Researcher: The target is a DUF4174 domain-containing protein: MFNLGSYQWKNRLLLVFAPTESSPNYQQQMQLLQRQAAGLNDRDLLVIELFKEGESRIENQIIDESTAAQLRNRFNITSEEFSVILVGKDGTQKRRDKSPVTPDIIFKQIDAMPMRRQEMQQRRS

The starting binder is a nanobody, numbered sequentially along its chain: QVQLVESGGGMVQPGGSLRLSCAASGFIFSFFFMSWVRRAPGKGPEWVSVINDDGDSTSYADSVEGRFTISRDNAKNTLYLQMNSLKPEDTALYYCARTFRLSRSMGLDYWGQGTQVTVSS

Backbone model:
Amino acid sequence: MFNLGSYQWKNRLLLVFAPTESSPNYQQQMQLLQRQAAGLNDRDLLVIELFKEGESRIENQIIDESTAAQLRNRFNITSEEFSVILVGKDGTQKRRDKSPVTPDIIFKQIDAMPMRRQEMQQRRS
Amino acid sequence: QVQLVESGGGMVQPGGSLRLSCAASGFIFSFFFMSWVRRAPGKGPEWVSVINDDGDSTSYADSVEGRFTISRDNAKNTLYLQMNSLKPEDTALYYCARTFRLSRSMGLDYWGQGTQVTVSS
């Protein structure tokens, strides 16, 4: 069973909620993120795609329907809502956007976090 | 629903050329990177080429670089692979795939049914 707890202290998560894969907002968000794959990897940022209808997934692994519904309930996502939620490595919500968000905005927020600053120093050495 | 339909395969002599096409529907084609992948007899999938969403960046496997050209026409929702100087080892079932670079593994989330390319004397 898929569990967000298994990513705690390993990855930051970007939860992309949409009604379906056909949502233009979802597709625009994926276009924006796909152009920045190196930046996502450098920040240990995993993208999780969560649909009301359709196959929810992380890194091409399917997230079962009951788990996707639990996550939608946990984050108070309504059935037609598009939302993007950043979860830190500590497992807490850091931001929520109701429209597509540029990766630069997400990266700037991550790069200001204390754990991220320490990571950048270690990777430079 | 996402559909990818490949065409243009066939039998060709070594040194010949073929142009593969992939018709895409069910998603906003111009928003996604696209790939060609092939499966030779008795082998697993092999990545061939990738093109970014607006077509200004391409990459190729070493085995095909200089001989194959990936391109796209976003107005027609179509992906292409021009294959020149074909060799018998290029014999494979060729797939069009939507590419998802967000994955730590190879990010190919939708595939077509494939079109057969056979290079034989």

Modeller: All structures and binding effects here are computed, not measured.

Researcher: Does Ile28→Arg + Arg104→Val in the binder hurt or help binding?

Modeller: It is predicted to hurt. Ile28, in CDR1, rests against target Pro24 and Gln27, while Arg104 in CDR3 has no steady partner. The mutant cannot be placed reliably, so lost packing is only a possible cause.

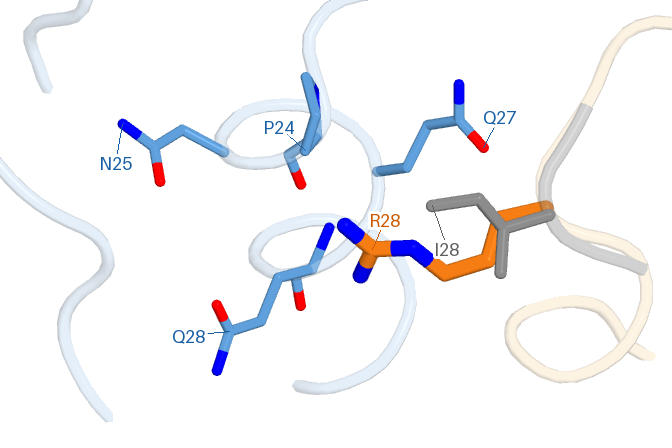
Ile28→Arg overlaid on the earlier pose, with the old side chain gray, the new one orange, and target Pro24, Asn25, Gln27 and Gln28 blue. In every panel, a dashed line is a polar contact in that particular model; the discussion ignores those that don't recur across predictions.

Researcher: What is Phe27→Thr likely to do?

Modeller: Likely diminish binding. This CDR1 phenylalanine only grazes target Gln27, and the mutant's pose is uncertain, so contacts don't explain it. The ring may support the loop's shape.

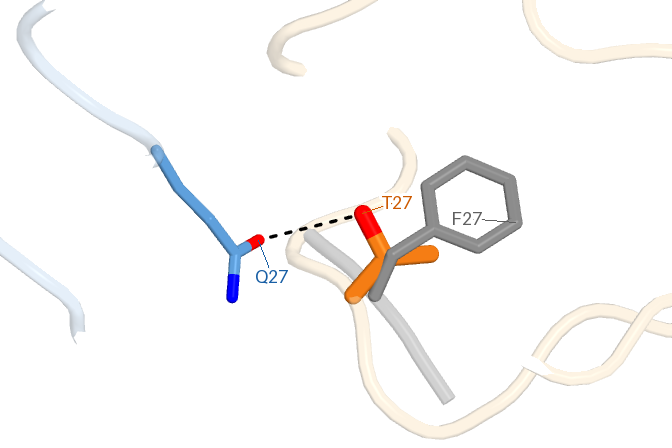
Phe27→Thr beside target Gln27.

Researcher: Is Phe31→Trp harmful or helpful to the complex?

Modeller: Harmful, by prediction. Phe31 in CDR1 lies against target Gln27, Gln28 and Gln31. Tryptophan may be too bulky for that helical surface, though no dependable pose confirms this.

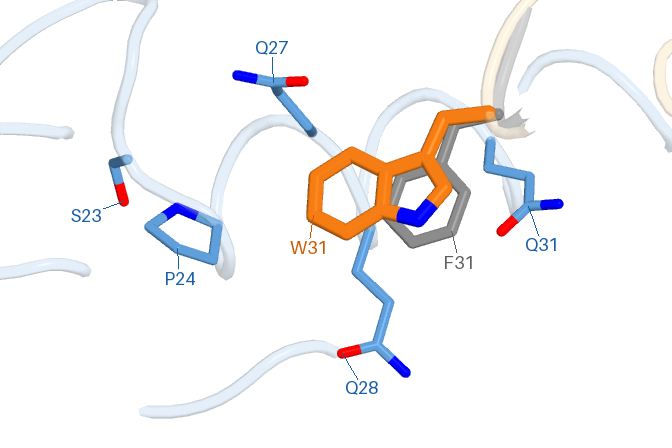
Phe31→Trp overlaid on the earlier pose, near target Gln27, Gln28 and Gln31.

Researcher: Is Leu102→Phe + Gly107→Arg an upgrade?

Modeller: Yes, a large predicted upgrade, and it becomes the best design so far. In CDR3, Phe102 keeps leucine's contacts with target Leu33, Gln34 and Val47, trading Leu40 for Met30. Where glycine only brushes target Asn60, Arg107 forms a salt bridge with Glu49, lies along Arg57 and Asn60, and hydrogen-bonds to Glu59's backbone. Binder Ser105 also gains a hydrogen bond to target Asn60. These gains plausibly outweigh target Arg57's like charge and its lost salt bridge with binder Asp109, but the two swaps share the result.

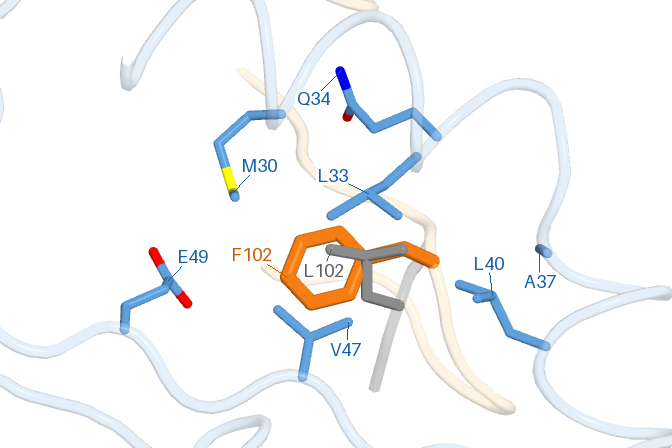
Leu102→Phe among target Met30, Leu33, Gln34, Leu40 and Val47.

Researcher: On that design, would Asp53→Gln + Arg101→Asn + Arg104→Ser mature affinity?

Modeller: No, predicted affinity erodes sharply. Asp53 in CDR2 hydrogen-bonds to target Gln31 and pairs with Arg35, and neutral glutamine does neither. Two CDR1 contacts also go, while the swapped CDR3 positions keep theirs. The lost negative charge is the likeliest cause, though it isn't isolated.

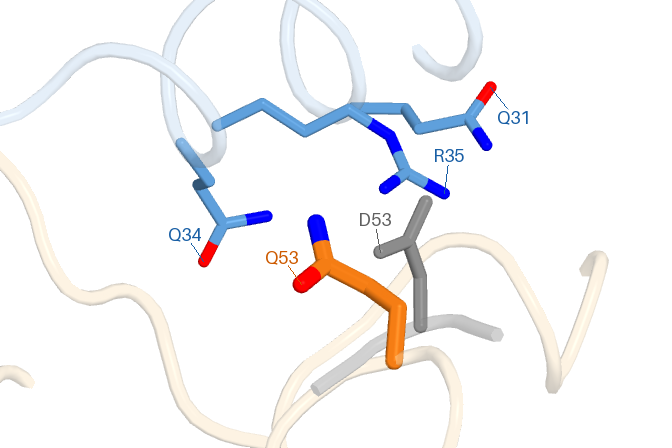
Asp53→Gln near target Gln31, Gln34 and Arg35.

Researcher: What does Phe27→Thr + Ile28→Leu do to binding?

Modeller: It greatly weakens modelled binding, leaving no trustworthy pose. Thr27 is already unfavorable alone in the starting design, and leucine's different branching may fit target Pro24 and Gln27 less well than isoleucine's.

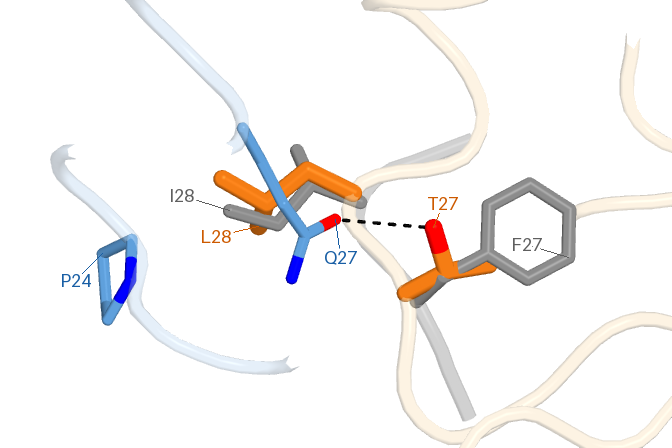
Phe27→Thr + Ile28→Leu beside target Pro24 and Gln27.

Researcher: Does Arg107→Tyr hurt or help?

Modeller: It hurts in the prediction. Tyrosine still touches target Glu59 and Asn60, but a hydrogen bond replaces the salt bridge to Glu49. The bond to Glu59's backbone goes, as does binder Ser105's bond to target Asn60. This single swap suggests that arginine's charge and reach matter.

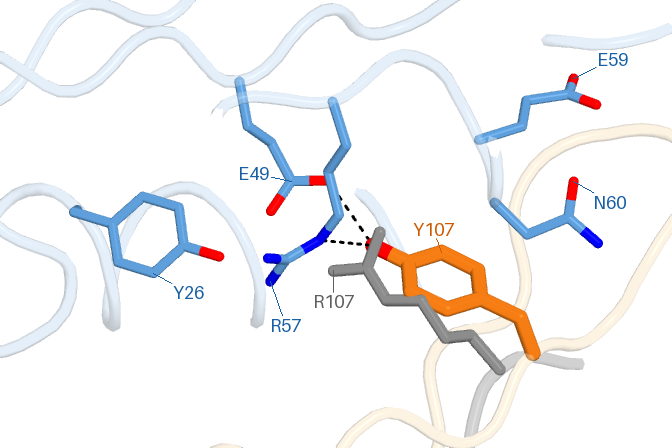
Arg107→Tyr among target Glu49, Arg57, Glu59 and Asn60.

Researcher: What is the likely effect of Asn52→Gln + Arg107→Glu?

Modeller: Binding is expected to fall steeply. Asn52 in CDR2 hardly reaches target Arg35, whereas reversing the charge at 107 would remove a salt bridge and put an acid near target Glu49 and Glu59. Repulsion is plausible, but the swaps come together and the pose is unresolved.

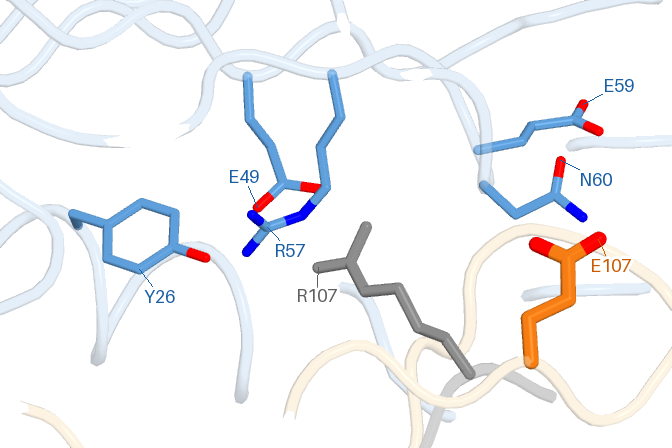
Arg107→Glu with target Glu49, Arg57, Glu59 and Asn60.

Researcher: Is Phe100→Gln + Phe102→Asn harmful or helpful?

Modeller: Very harmful, as modelled. Together these CDR3 rings cover target Met30, Leu33, Gln34 and Val47. The mutant finds no convincing placement, and polar amides presumably suit this largely hydrophobic patch poorly.

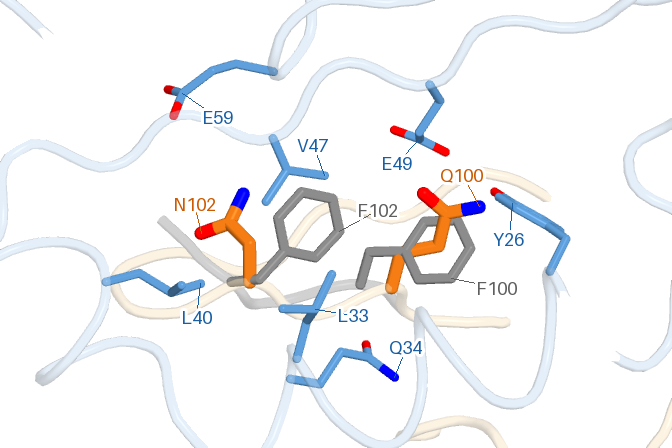
Phe100→Gln + Phe102→Asn overlaid on the earlier pose, near target Leu33, Gln34, Leu40 and Val47.

Researcher: Is Ile28→Ser + Phe33→Gln + Phe100→Thr an upgrade over the best design so far?

Modeller: No, a predicted downgrade. Ser28 adds a hydrogen bond to target Gln27 but gives up isoleucine's packing there and on Pro24. Gln33 in CDR1 only skims target Gln34, which the ring covers, and Thr100 loses target Met30. One new bond apparently cannot repay that much packing.

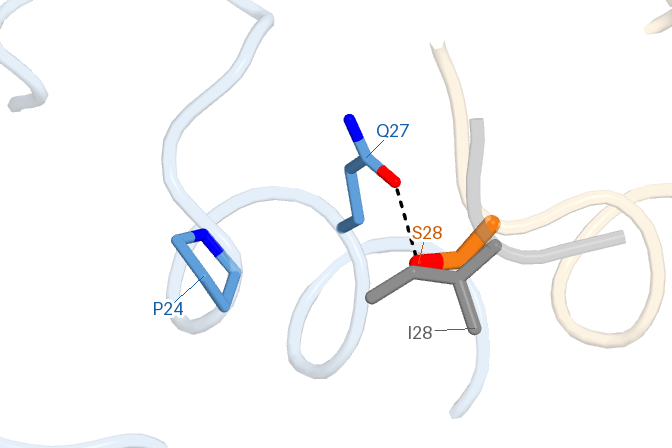
Ile28→Ser beside target Pro24 and Gln27.

Researcher: Would Phe31→Tyr + Arg104→Asn count as affinity-maturing?

Modeller: No, computed affinity stays about flat, so neither swap is kept. Tyr31 retains the ring's three glutamine contacts and adds a backbone hydrogen bond to target Gln34. Asn104 bonds to target Asn41, which arginine merely brushes. Binder Phe102 loses contact with target Gln34, perhaps offsetting those gains.

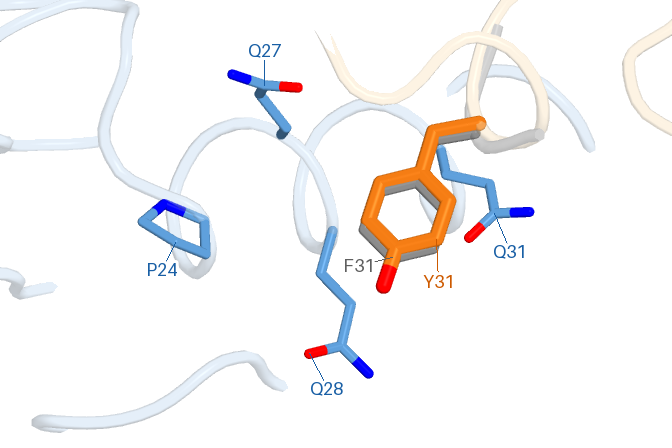
Phe31→Tyr near target Pro24, Gln27, Gln28 and Gln31.

Researcher: What does Phe33→Asn + Phe102→Leu + Ser105→Gly do?

Modeller: It strengthens predicted binding, and all three swaps carry forward. Asn33 makes less contact with target Gln34, Gly105 drops the bond to target Asn60, and binder Asp54 loses a salt bridge to target Arg35. However, Leu102 keeps target Met30 and Val47 while exchanging Leu33 and Gln34 for Glu59. Binder Ser103 now meets target Leu40 and bonds to Leu45's backbone, and binder Arg101 shifts from target Gln34 to Ala37. A smaller side chain and a flexible glycine may let CDR3 settle better, though no swap is isolated.

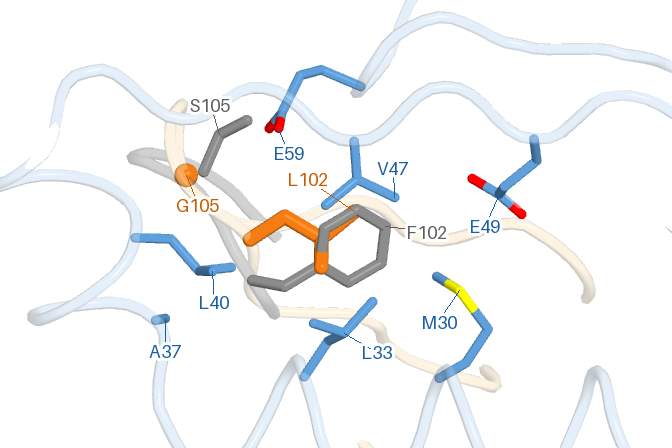
Phe102→Leu + Ser105→Gly near target Met30, Leu40, Val47 and Glu59.

Researcher: From there, does Ile28→Glu hurt or help?

Modeller: It is expected to hurt. The backbone hydrogen bond to target Gln27 survives, but packing against Pro24 and Gln27 disappears. That points to a role for isoleucine's nonpolar side chain.

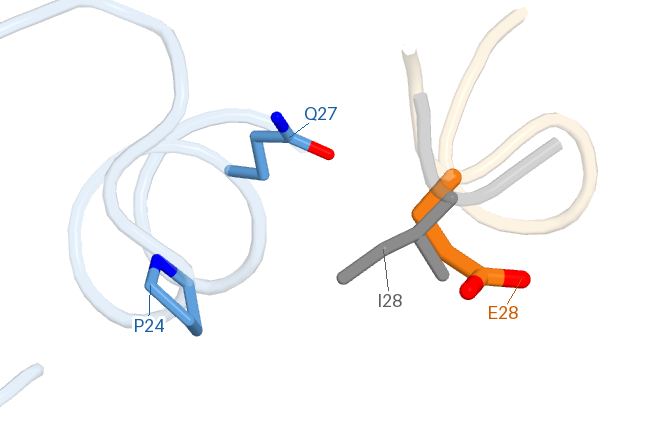
Ile28→Glu beside target Pro24 and Gln27.

Researcher: What is Phe27→Ile + Arg101→Glu likely to do?

Modeller: Likely nothing, and the pair is not kept. Ile27, like phenylalanine, grazes target Gln27, while Glu101 loosens the contact with target Ala37. The links from binder Asp53 to target Gln31 and binder Arg98 to target Glu21 go. New contacts from binder Val2 and Gly26 may compensate.

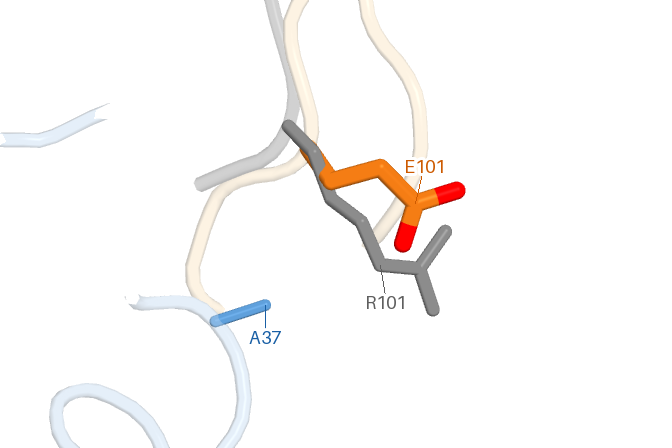
Arg101→Glu beside target Ala37.

Researcher: Is Phe27→Ala + Thr99→Tyr + Phe100→Tyr harmful or helpful?

Modeller: Harmful, by computation. Binder positions 27 and 99 stay marginal, and Tyr100 keeps target Met30 while adding Gln34. The losses lie elsewhere: packing on target Gln27 and Glu59, and binder Arg98's salt bridge to target Glu21. The swaps may disturb how the loops sit.

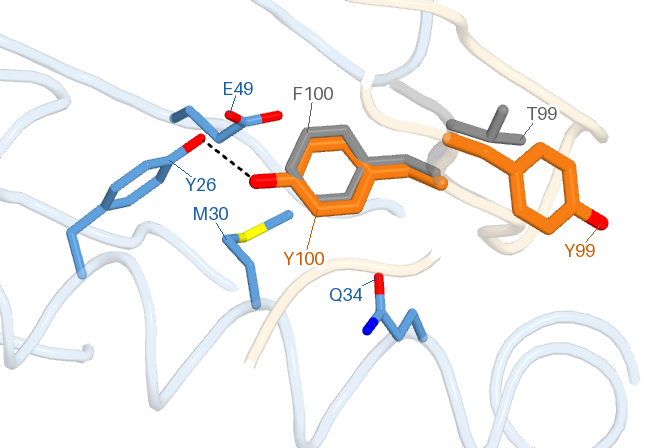
Thr99→Tyr + Phe100→Tyr near target Tyr26, Met30, Gln34 and Glu49.

Researcher: Is Arg101→Phe an upgrade?

Modeller: Yes, a predicted upgrade, making it the best design so far. Arginine rests on target Ala37, whereas phenylalanine only lightly touches Leu33, Gln34 and Ala37, so the contacts don't explain the gain.

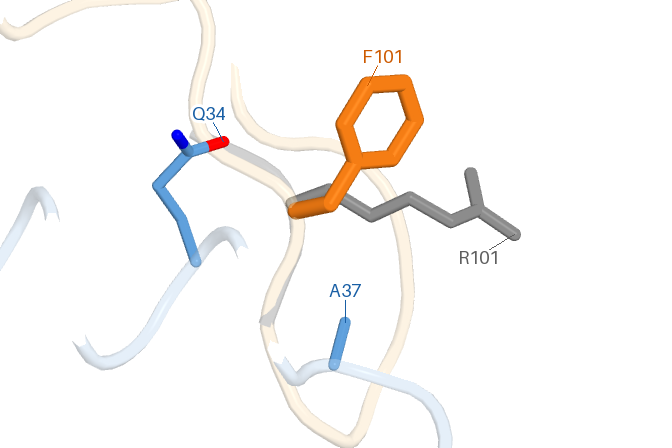
Arg101→Phe beside target Gln34 and Ala37.

Researcher: Would Phe31→Tyr alone mature affinity?

Modeller: No, modelled affinity holds about level, and Phe31 stays. Either ring lies against target Gln27, Gln28 and Gln31, so the hydroxyl seems to add little.

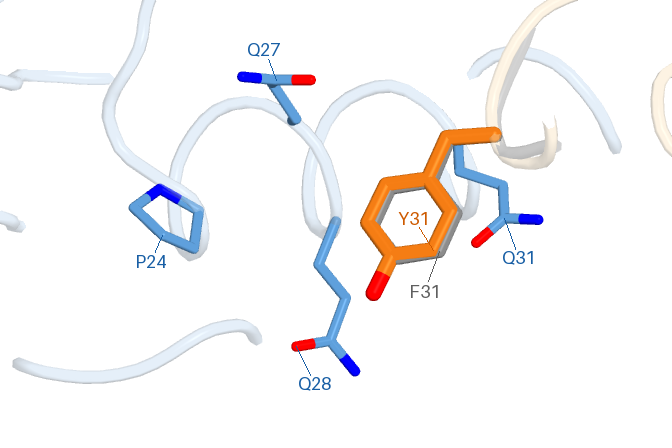
Phe31→Tyr with target Pro24, Gln27, Gln28 and Gln31.

Researcher: Which design is best overall?

Modeller: The one carrying Phe33→Asn + Arg101→Phe + Ser105→Gly + Gly107→Arg, with leucine back at 102. It has a confidently modelled interface and is predicted to bind far better than the start.

Its sequence is: QVQLVESGGGMVQPGGSLRLSCAASGFIFSFFNMSWVRRAPGKGPEWVSVINDDGDSTSYADSVEGRFTISRDNAKNTLYLQMNSLKPEDTALYYCARTFFLSRGMRLDYWGQGTQVTVSS

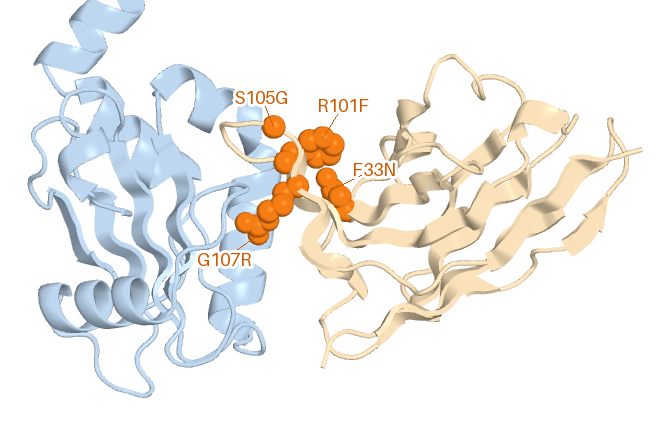
The final complex, with the target pale blue, the binder pale orange and side chains that differ from the start as orange spheres.

Researcher: What does this target want from a binder?

Modeller: The predictions favor arginine at binder position 107, facing target Glu49, and probably aspartate at 53, facing target Gln31 and Arg35. They favor hydrophobic side chains at 100 and 102 over target Met30 and Val47, with leucine sufficient at 102 alongside Asn33 and Gly105. Phenylalanine is preferred to arginine at 101. In CDR1, they favor isoleucine at 28 against target Gln27, and phenylalanine or tyrosine at 31 along the target's helical glutamines.

They disfavor threonine at binder position 27, glutamate at 28, tryptophan at 31 and tyrosine at 107. Combined swaps also argue against an acid at 107 or polar replacements for the hydrophobic pair at 100 and 102.